Designing a minibinder against acyl-CoA thioesterase

The surface of acyl-CoA thioesterase covered here consists of an exposed β-strand edge, a neighboring helix and flanking loops bearing aromatic side chains. A 63-residue minibinder pairs its first strand with that edge and lays its helix alongside.

Target sequence: MSFQVEIPVRFADVDAAGIVYYPRLLHICHQAFEELYQQRGPVPYHQWCQEARLGFPTRRLEADFQAPVQHAGPVTVEVTTSQLGNSSVCFHFVGRQNSLEDDTPRKCFSVCAWKVCVDIDQFEATPIPDDVRAVLQSIEVPS

Starting binder: MIDFFEDMEEALKKLAPKDLKKPFRVKIYGPGPGSPKDFYFDPETGKWRVKLKIEYTPLKKDN

Structure prediction before any mutation:
């Protein structure tokens, strides 16, 4: 199963051509990641970081930008995981948006973010806790 | 905060794809294989940072 979230496109995010400047799409992916924690995690991501002293920094990212994201409606971000290891996991974010012209969903971007669970005080790899691991497994797809 | 998306976003702003409406791929990564050793502490800013390398590839629309 995947996790899906709608992320609004704000006027402040678009350029004079009416499209979202592509580096901003990484922020949209992070919002989807935090929403996964909000809806399915043990606590919200910021609280998990502050209290458990853990984090999920991204060490590597690959992004395909396939069509512009427009000021036309929300982006639906589908989130899955793969390559779930002891401390590491790949997050997949696929963003889709209805176009202005035909109101049918089109794939705008696909992002893979390789994240590592770390102790945020020393930035040392640490095992993914079981409660978080269960969430990641619930949206895992075969690699 | 600690996901390094701001470092990656800033690095992408320096990349200037020739046509943003055509498909393209970027890869952003550190110099070595995966662990927290891709992260380093910057004593001048007091922040953990990530060393980045960016690769850009145009993609074909109907692949």
């Amino acid at each position: 199963m995947s996790f899906q979230v709608e992320i609004p496109v704000r006027f402040a995010d678009v350029d004079a051509a009416g499209i979202v400047y592509y580096p901003r799409l990484l922020h949209i992916c992070h919002q989807a990641f935090e929403e996964l924690y909000q809806q399915r995690g043990p606590v919200p991501y910021h609280q998990w970081c502050q209290e458990a002293r853990l984090g999920f920094p991204t060490r590597r990212l690959e992004a395909d930008f396939q069509a512009p994201v427009q000021h036309a409606g929300p982006v639906t971000v589908e989130v899955t995981t793969s390559q779930l290891g002891n401390s590491s996991v790949c997050f997949h974010f696929v963003g889709r948006q209805n176009s202005l012209e035909d109101d049918t969903p089109r794939k705008c971007f696909s992002v893979c973010a390789w994240k590592v669970c770390v102790d945020i005080d020393q930035f040392e790899a640490t095992p993914i806790p079981d409660d978080v691991r269960a969430v990641l497994q619930s949206i895992e797809v075969p690699s | 905060m600690i996901d390094f998306f701001e470092d990656m976003e800033e690095a992408l702003k320096k990349l200037a794809p020739k046509d943003l409406k055509k498909p393209f791929r970027v890869k952003i990564y550190g110099p070595g294989p995966g662990s927290p050793k891709d992260f380093y502490f910057d004593p001048e800013t007091g922040k953990w940072r990530v060393k980045l390398k960016i690769e850009y590839t145009p993609l074909k629309k109907d692949n």

All structures are computed, as is every verdict on whether a mutation strengthens, weakens or preserves binding; nothing is measured. Mutations are always in the binder, and each mutant is compared with its parent, the best design so far.

We begin with Lys22Glu + Tyr29Gln. Loop residue Lys22 grazes target Phe65, and strand residue Tyr29 rests on target Arg60. Predicted affinity decreases. Gln29 still meets Arg60, but Glu22 has no steady partner, and binder Leu12 loses its backbone hydrogen bond to target Tyr22. Either mutation could be responsible.

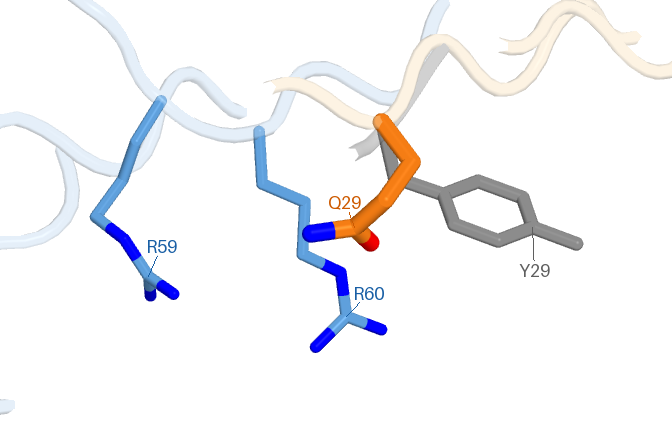
Tyr29Gln near target Arg59 and Arg60, with the old side chain gray, the new one orange and target residues blue. Here and below, any dashes link polar atoms that lie close in one sampled model; the text goes by what most predictions agree on, which may be fewer bonds.

Pro36Lys replaces a loop proline lying against target Glu124 and Ala125. The calculation finds little difference. Lys36 makes no lasting contact, and binder Asp38 loses its salt bridge to target Arg59; new packing by binder Phe5 may compensate.

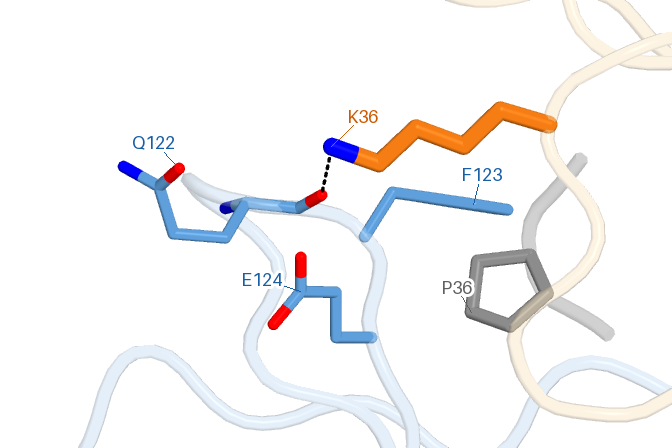
Pro36Lys near target Gln122, Phe123 and Glu124, with the parent overlaid on the new pose.

Phe39Ile alters a second-strand residue touching target Pro57, Arg59 and Phe123. The mutant performs like its parent in silico. Ile39 reaches only Phe123, suggesting that the ring's wider contacts are dispensable.

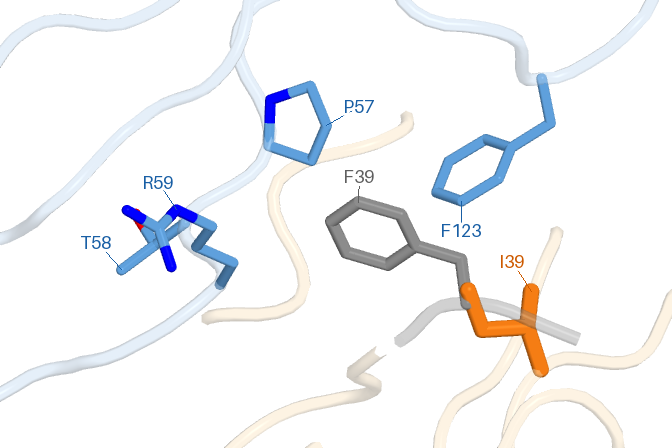
Phe39Ile with target Pro57, Thr58, Arg59 and Phe123.

Asp3Tyr + Pro33Asp + Pro36Ser + Leu59Arg changes loop residues. Asp3 hydrogen-bonds to target His30 and Thr58, Pro33 grazes target Arg59, Pro36 meets target Glu124 and Ala125, and Leu59 touches target Asp64. The calculation disfavors this mutant. It cannot be placed reliably on the target, so contacts offer no explanation.

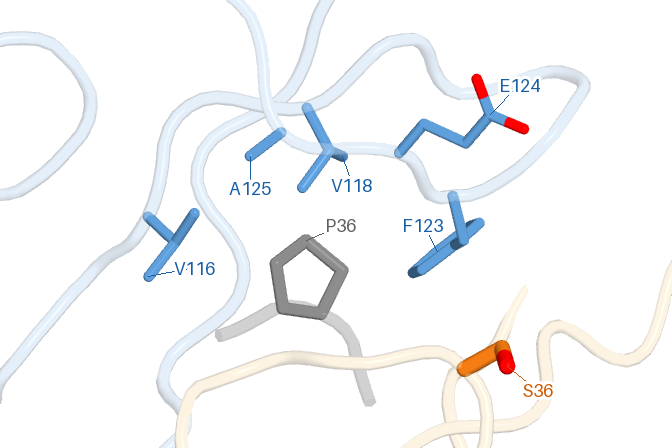
Pro36Ser, overlaid on the parent's pose, near target Phe123, Glu124 and Ala125.

Next comes Lys13His + Pro17Gly + Tyr29Trp + Gly34Lys. The original residues touch target Pro23, Tyr22, Arg60 and, faintly, Arg59, respectively. Predicted affinity holds steady. On the helix, His13 hydrogen-bonds to target Tyr21, while Trp29 keeps the Arg60 contact and neither new loop residue finds a partner. Gains and losses may cancel.

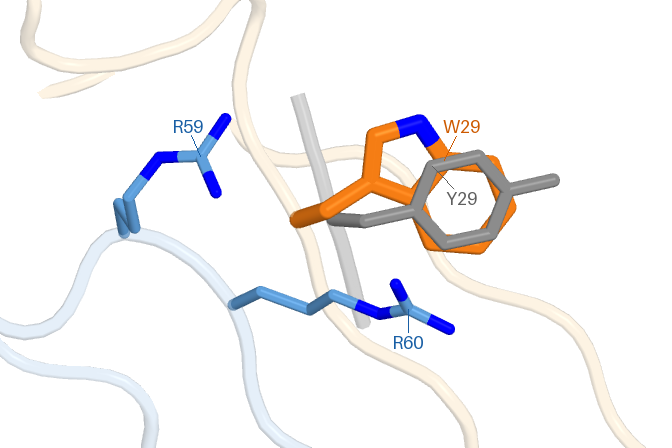
Tyr29Trp beside target Arg59 and Arg60.

In Phe5Leu + Gly32Lys, the helix loses a ring resting on target His30, and a loop loses a glycine whose backbone bonds to target Arg59. This mutant outperforms in silico and becomes the parent. Leu5 nestles among target Leu26, His27 and His30, and binder Glu9 gains a hydrogen bond to His27. Lys32 lies against Arg59 despite their like charges. Leucine may fit the target helix better, but neither mutation is tested alone.

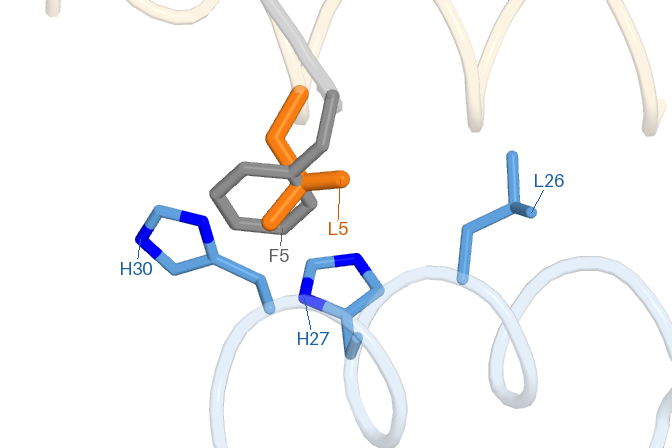
Phe5Leu with target Leu26, His27 and His30.

Leu12Phe enlarges a helix residue seated against target Tyr22, Pro23 and Leu26. Predicted affinity falls. Phe12 keeps those contacts and also reaches target Phe65, so lost contacts are not the explanation. The ring may crowd a space that suits leucine.

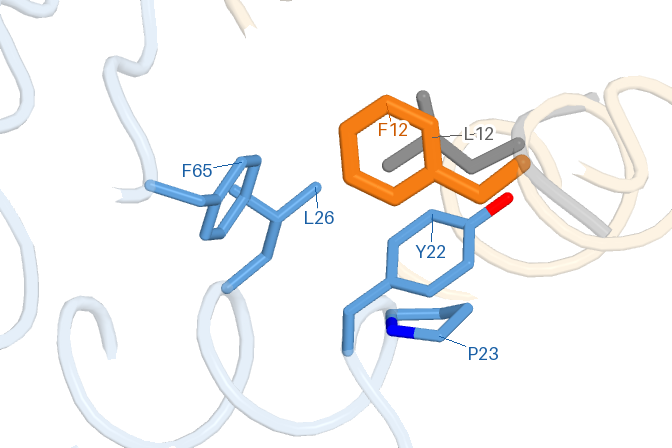
Leu12Phe among target Tyr22, Pro23, Leu26 and Phe65.

Lys13Gln removes the charge from a helix residue that now leans on target Tyr21. The calculation has no clear preference. Gln13 only brushes target Tyr21 and Pro23, implying that the lysine's packing contributes little.

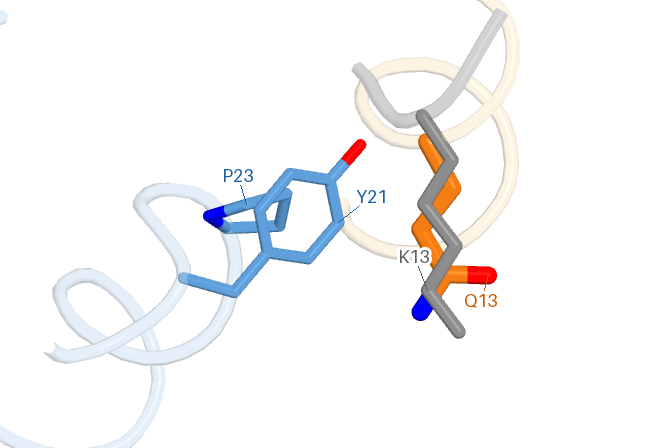
Lys13Gln near target Tyr21 and Pro23.

Pro36Lys returns, in a parent where Pro36 has no steady target contact. Predicted affinity increases, and the mutation is carried forward. Lys36 merely skims target Gln122 and Phe123, which hardly explains the gain. Perhaps the substitution costs less now that the proline has no packing to give up: a mutation's effect can depend on its background.

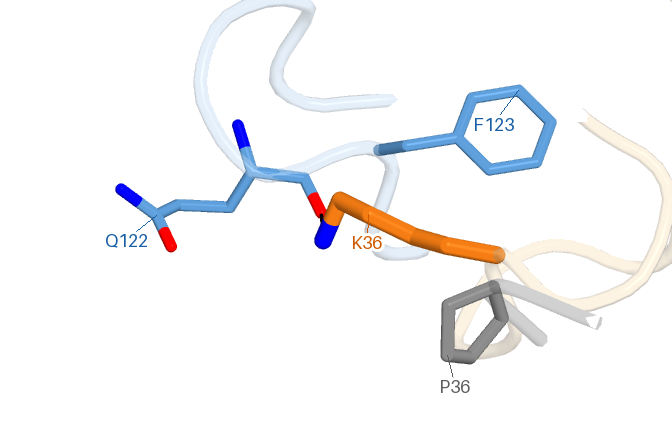
Pro36Lys near target Gln122 and Phe123.

Pro17Ala + Leu20Pro alters the loop after the helix, where both residues touch target Tyr22 and Leu20 also meets target Tyr21. The pair is disfavored by the calculation. Ala17 has no stable partner, and Pro20 only grazes target Ile19 and Pro68. Uncovering the tyrosines is the likely cost.

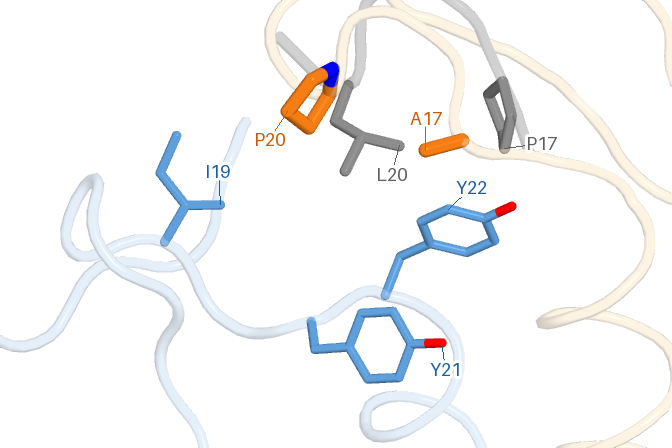
Pro17Ala + Leu20Pro with target Ile19, Tyr21 and Tyr22.

Consider Glu9Asp + Phe24Met. Helix residue Glu9 hydrogen-bonds to target His27, while strand residue Phe24 sits against target Tyr22 and Phe65. The mutant underperforms in silico. The shorter Asp9 loses the hydrogen bond, and Met24 keeps backbone pairing with Phe65 without the aromatic packing. Binder Leu12 also loses hold of Tyr22. Both mutations plausibly contribute.

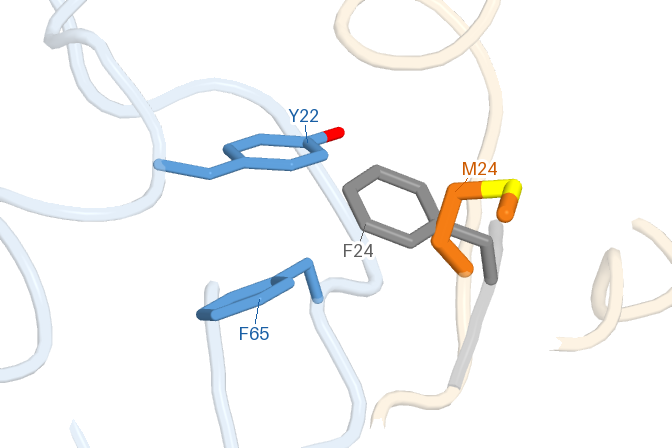
Phe24Met beside target Tyr22 and Phe65.

Arg25Leu + Val26Ile + Ile28Leu + Lys36Glu centers on the pairing strand. Arg25 forms a salt bridge with target Asp64, Val26 and Ile28 contact target Phe65 and Leu61, respectively, and Lys36 skims target Gln122 and Phe123. Predicted affinity drops sharply. Positions 26 and 28 keep their pairing and packing, but the salt bridge disappears, and binder Gly30 and Lys32 lose contacts with target Arg59. Lost charge pairing and altered side-chain shapes may both matter.

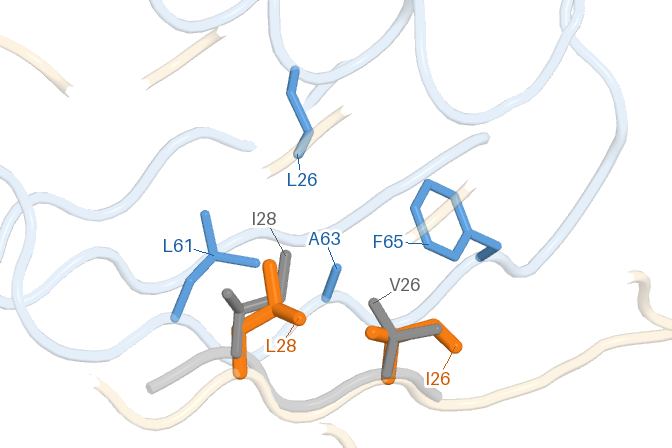
Val26Ile + Ile28Leu with target Leu26, Leu61, Ala63 and Phe65.

In Asp7Ala + Gly30Leu + Ser35His + Phe39Ala, helix residue Asp7 starts without a partner, strand residue Gly30 pairs with target Arg59, and Ser35 grazes target Phe123, on which Phe39 rests. The calculation favors this mutant, making it the parent. Leu30 keeps the backbone pairing and adds packing against target Thr58 and Arg59, while the other mutated positions keep similar roles. Binder Lys36 gains a salt bridge to target Glu124. Filling space beside the strand may help, although Leu30's share is not isolated.

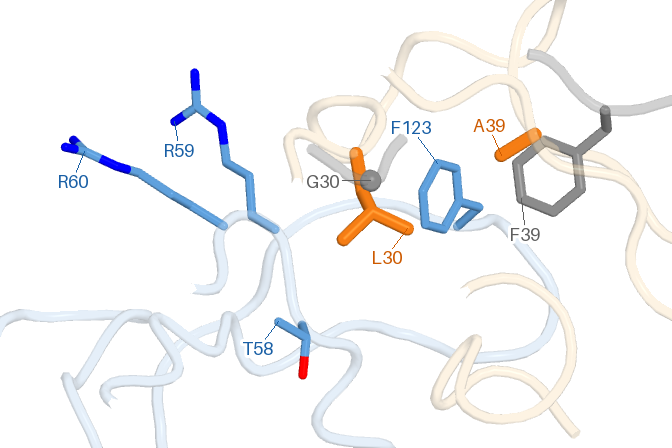
Gly30Leu + Phe39Ala with target Thr58, Arg59, Arg60 and Phe123.

Leu15Asn + Ala16Pro lies at the helix end, where Leu15 brushes target Tyr22 and Ala16 has no steady contact. Predicted affinity is essentially unchanged. Both new residues touch the target only lightly, consistent with a peripheral role, though binder Tyr56 gains a hydrogen bond to Tyr22.

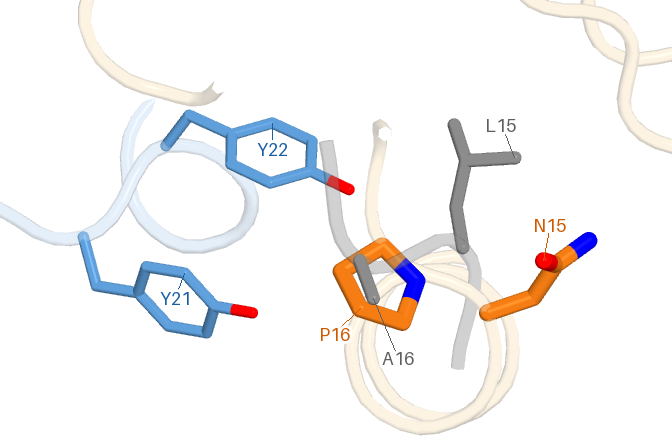
Leu15Asn + Ala16Pro near target Tyr21 and Tyr22.

Arg49Val + Lys60Pro changes third-strand and tail residues that do not engage the target. Mutant and parent are comparable in silico. The replacements make no steady contact either, which probably explains the tolerance.

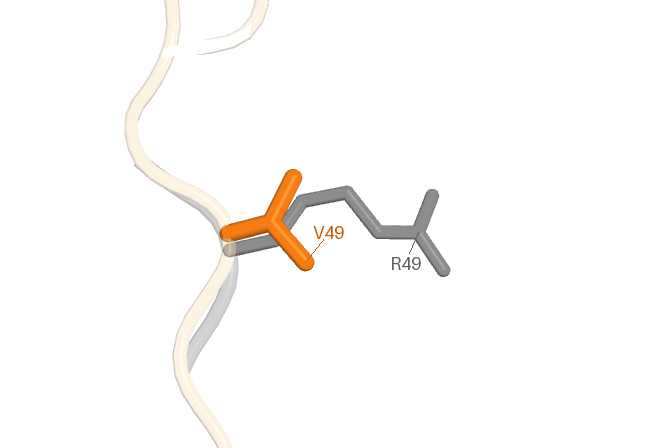
Arg49Val, with no target residue close enough to draw.

Asp3Ser + Leu5Tyr + Leu20Tyr + Pro33Met spans the interface. Asp3 bonds to target His30, Leu5 sits on the target helix, Leu20 covers target Tyr21 and Tyr22, and Pro33 now meets target Val116, Val118, Glu124 and Ala125. The calculation strongly disfavors the combination. Ser3 loses contact, Tyr5 retains only His30, Tyr20 leaves Tyr22 while bonding to target Asp15, and Met33 touches just target Phe123. Binder Ile2 also loses its packing. The damage is probably spread across several sites.

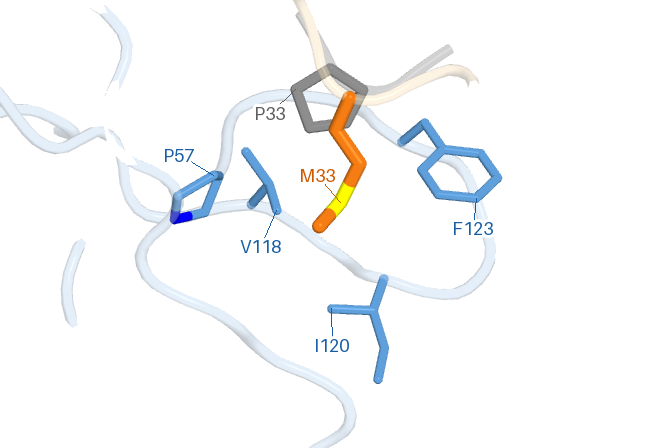
Pro33Met near target Pro57, Val118, Ile120 and Phe123, with the parent overlaid on the new pose.

Ala16Pro, now alone, replaces a loop residue with no stable partner. The computed result is about the same. Pro16 makes no steady contact, and target Tyr22 loses binder Pro17 and its hydrogen bond with binder Leu12, suggesting that these particular interactions are expendable.

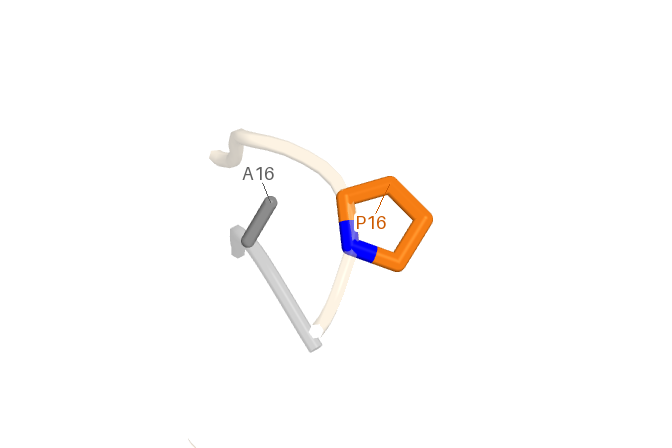
Ala16Pro, with no target residue close enough to draw.

Leu5Val shortens the helix side chain touching target Leu26, His27 and His30. Predicted affinity stays level. Val5 gives up Leu26 but keeps both histidines, so a smaller aliphatic residue apparently suffices.

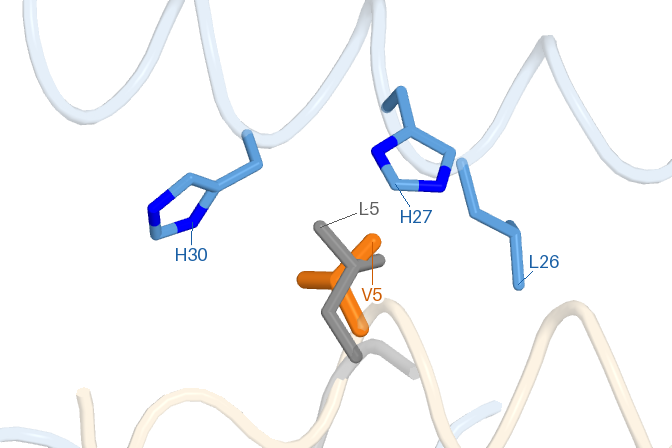
Leu5Val with target Leu26, His27 and His30.

The best design overall carries Phe5Leu + Asp7Ala + Gly30Leu + Gly32Lys + Ser35His + Pro36Lys + Phe39Ala. It far outperforms the starting binder in silico, with a confidently predicted interface.

Final binder: MIDFLEAMEEALKKLAPKDLKKPFRVKIYLPKPGHKKDAYFDPETGKWRVKLKIEYTPLKKDN

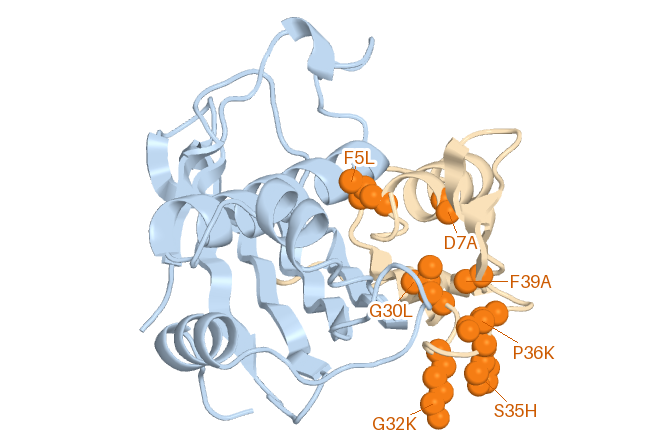
The final complex, with the target pale blue, the binder pale orange and mutated side chains as orange spheres.

What does this target want? The predictions favor a binder strand whose positions 24, 26, 28 and 30 pair with the backbone of target Phe65, Ala63, Leu61 and Arg59. The favored side chains are aromatic at 24 and aliphatic at the others, with binder Arg25 facing target Asp64. Beside the strand, they favor binder Leu12 and Leu20 around target Tyr22, leucine or valine at binder position 5, and binder Glu9 reaching target His27. In the loop after the strand, binder Pro33 covers target Val116 and Val118, and binder Lys36 complements target Glu124.

The predictions argue against phenylalanine at binder position 12, and against combinations that strip packing from target Tyr22, break the salt bridge to target Asp64 or dislodge the binder's N-terminus and Pro33. Many of these preferences come from grouped mutations and remain tentative for individual residues. Binder positions 13, 15, 16, 39, 49 and 60 appear more forgiving.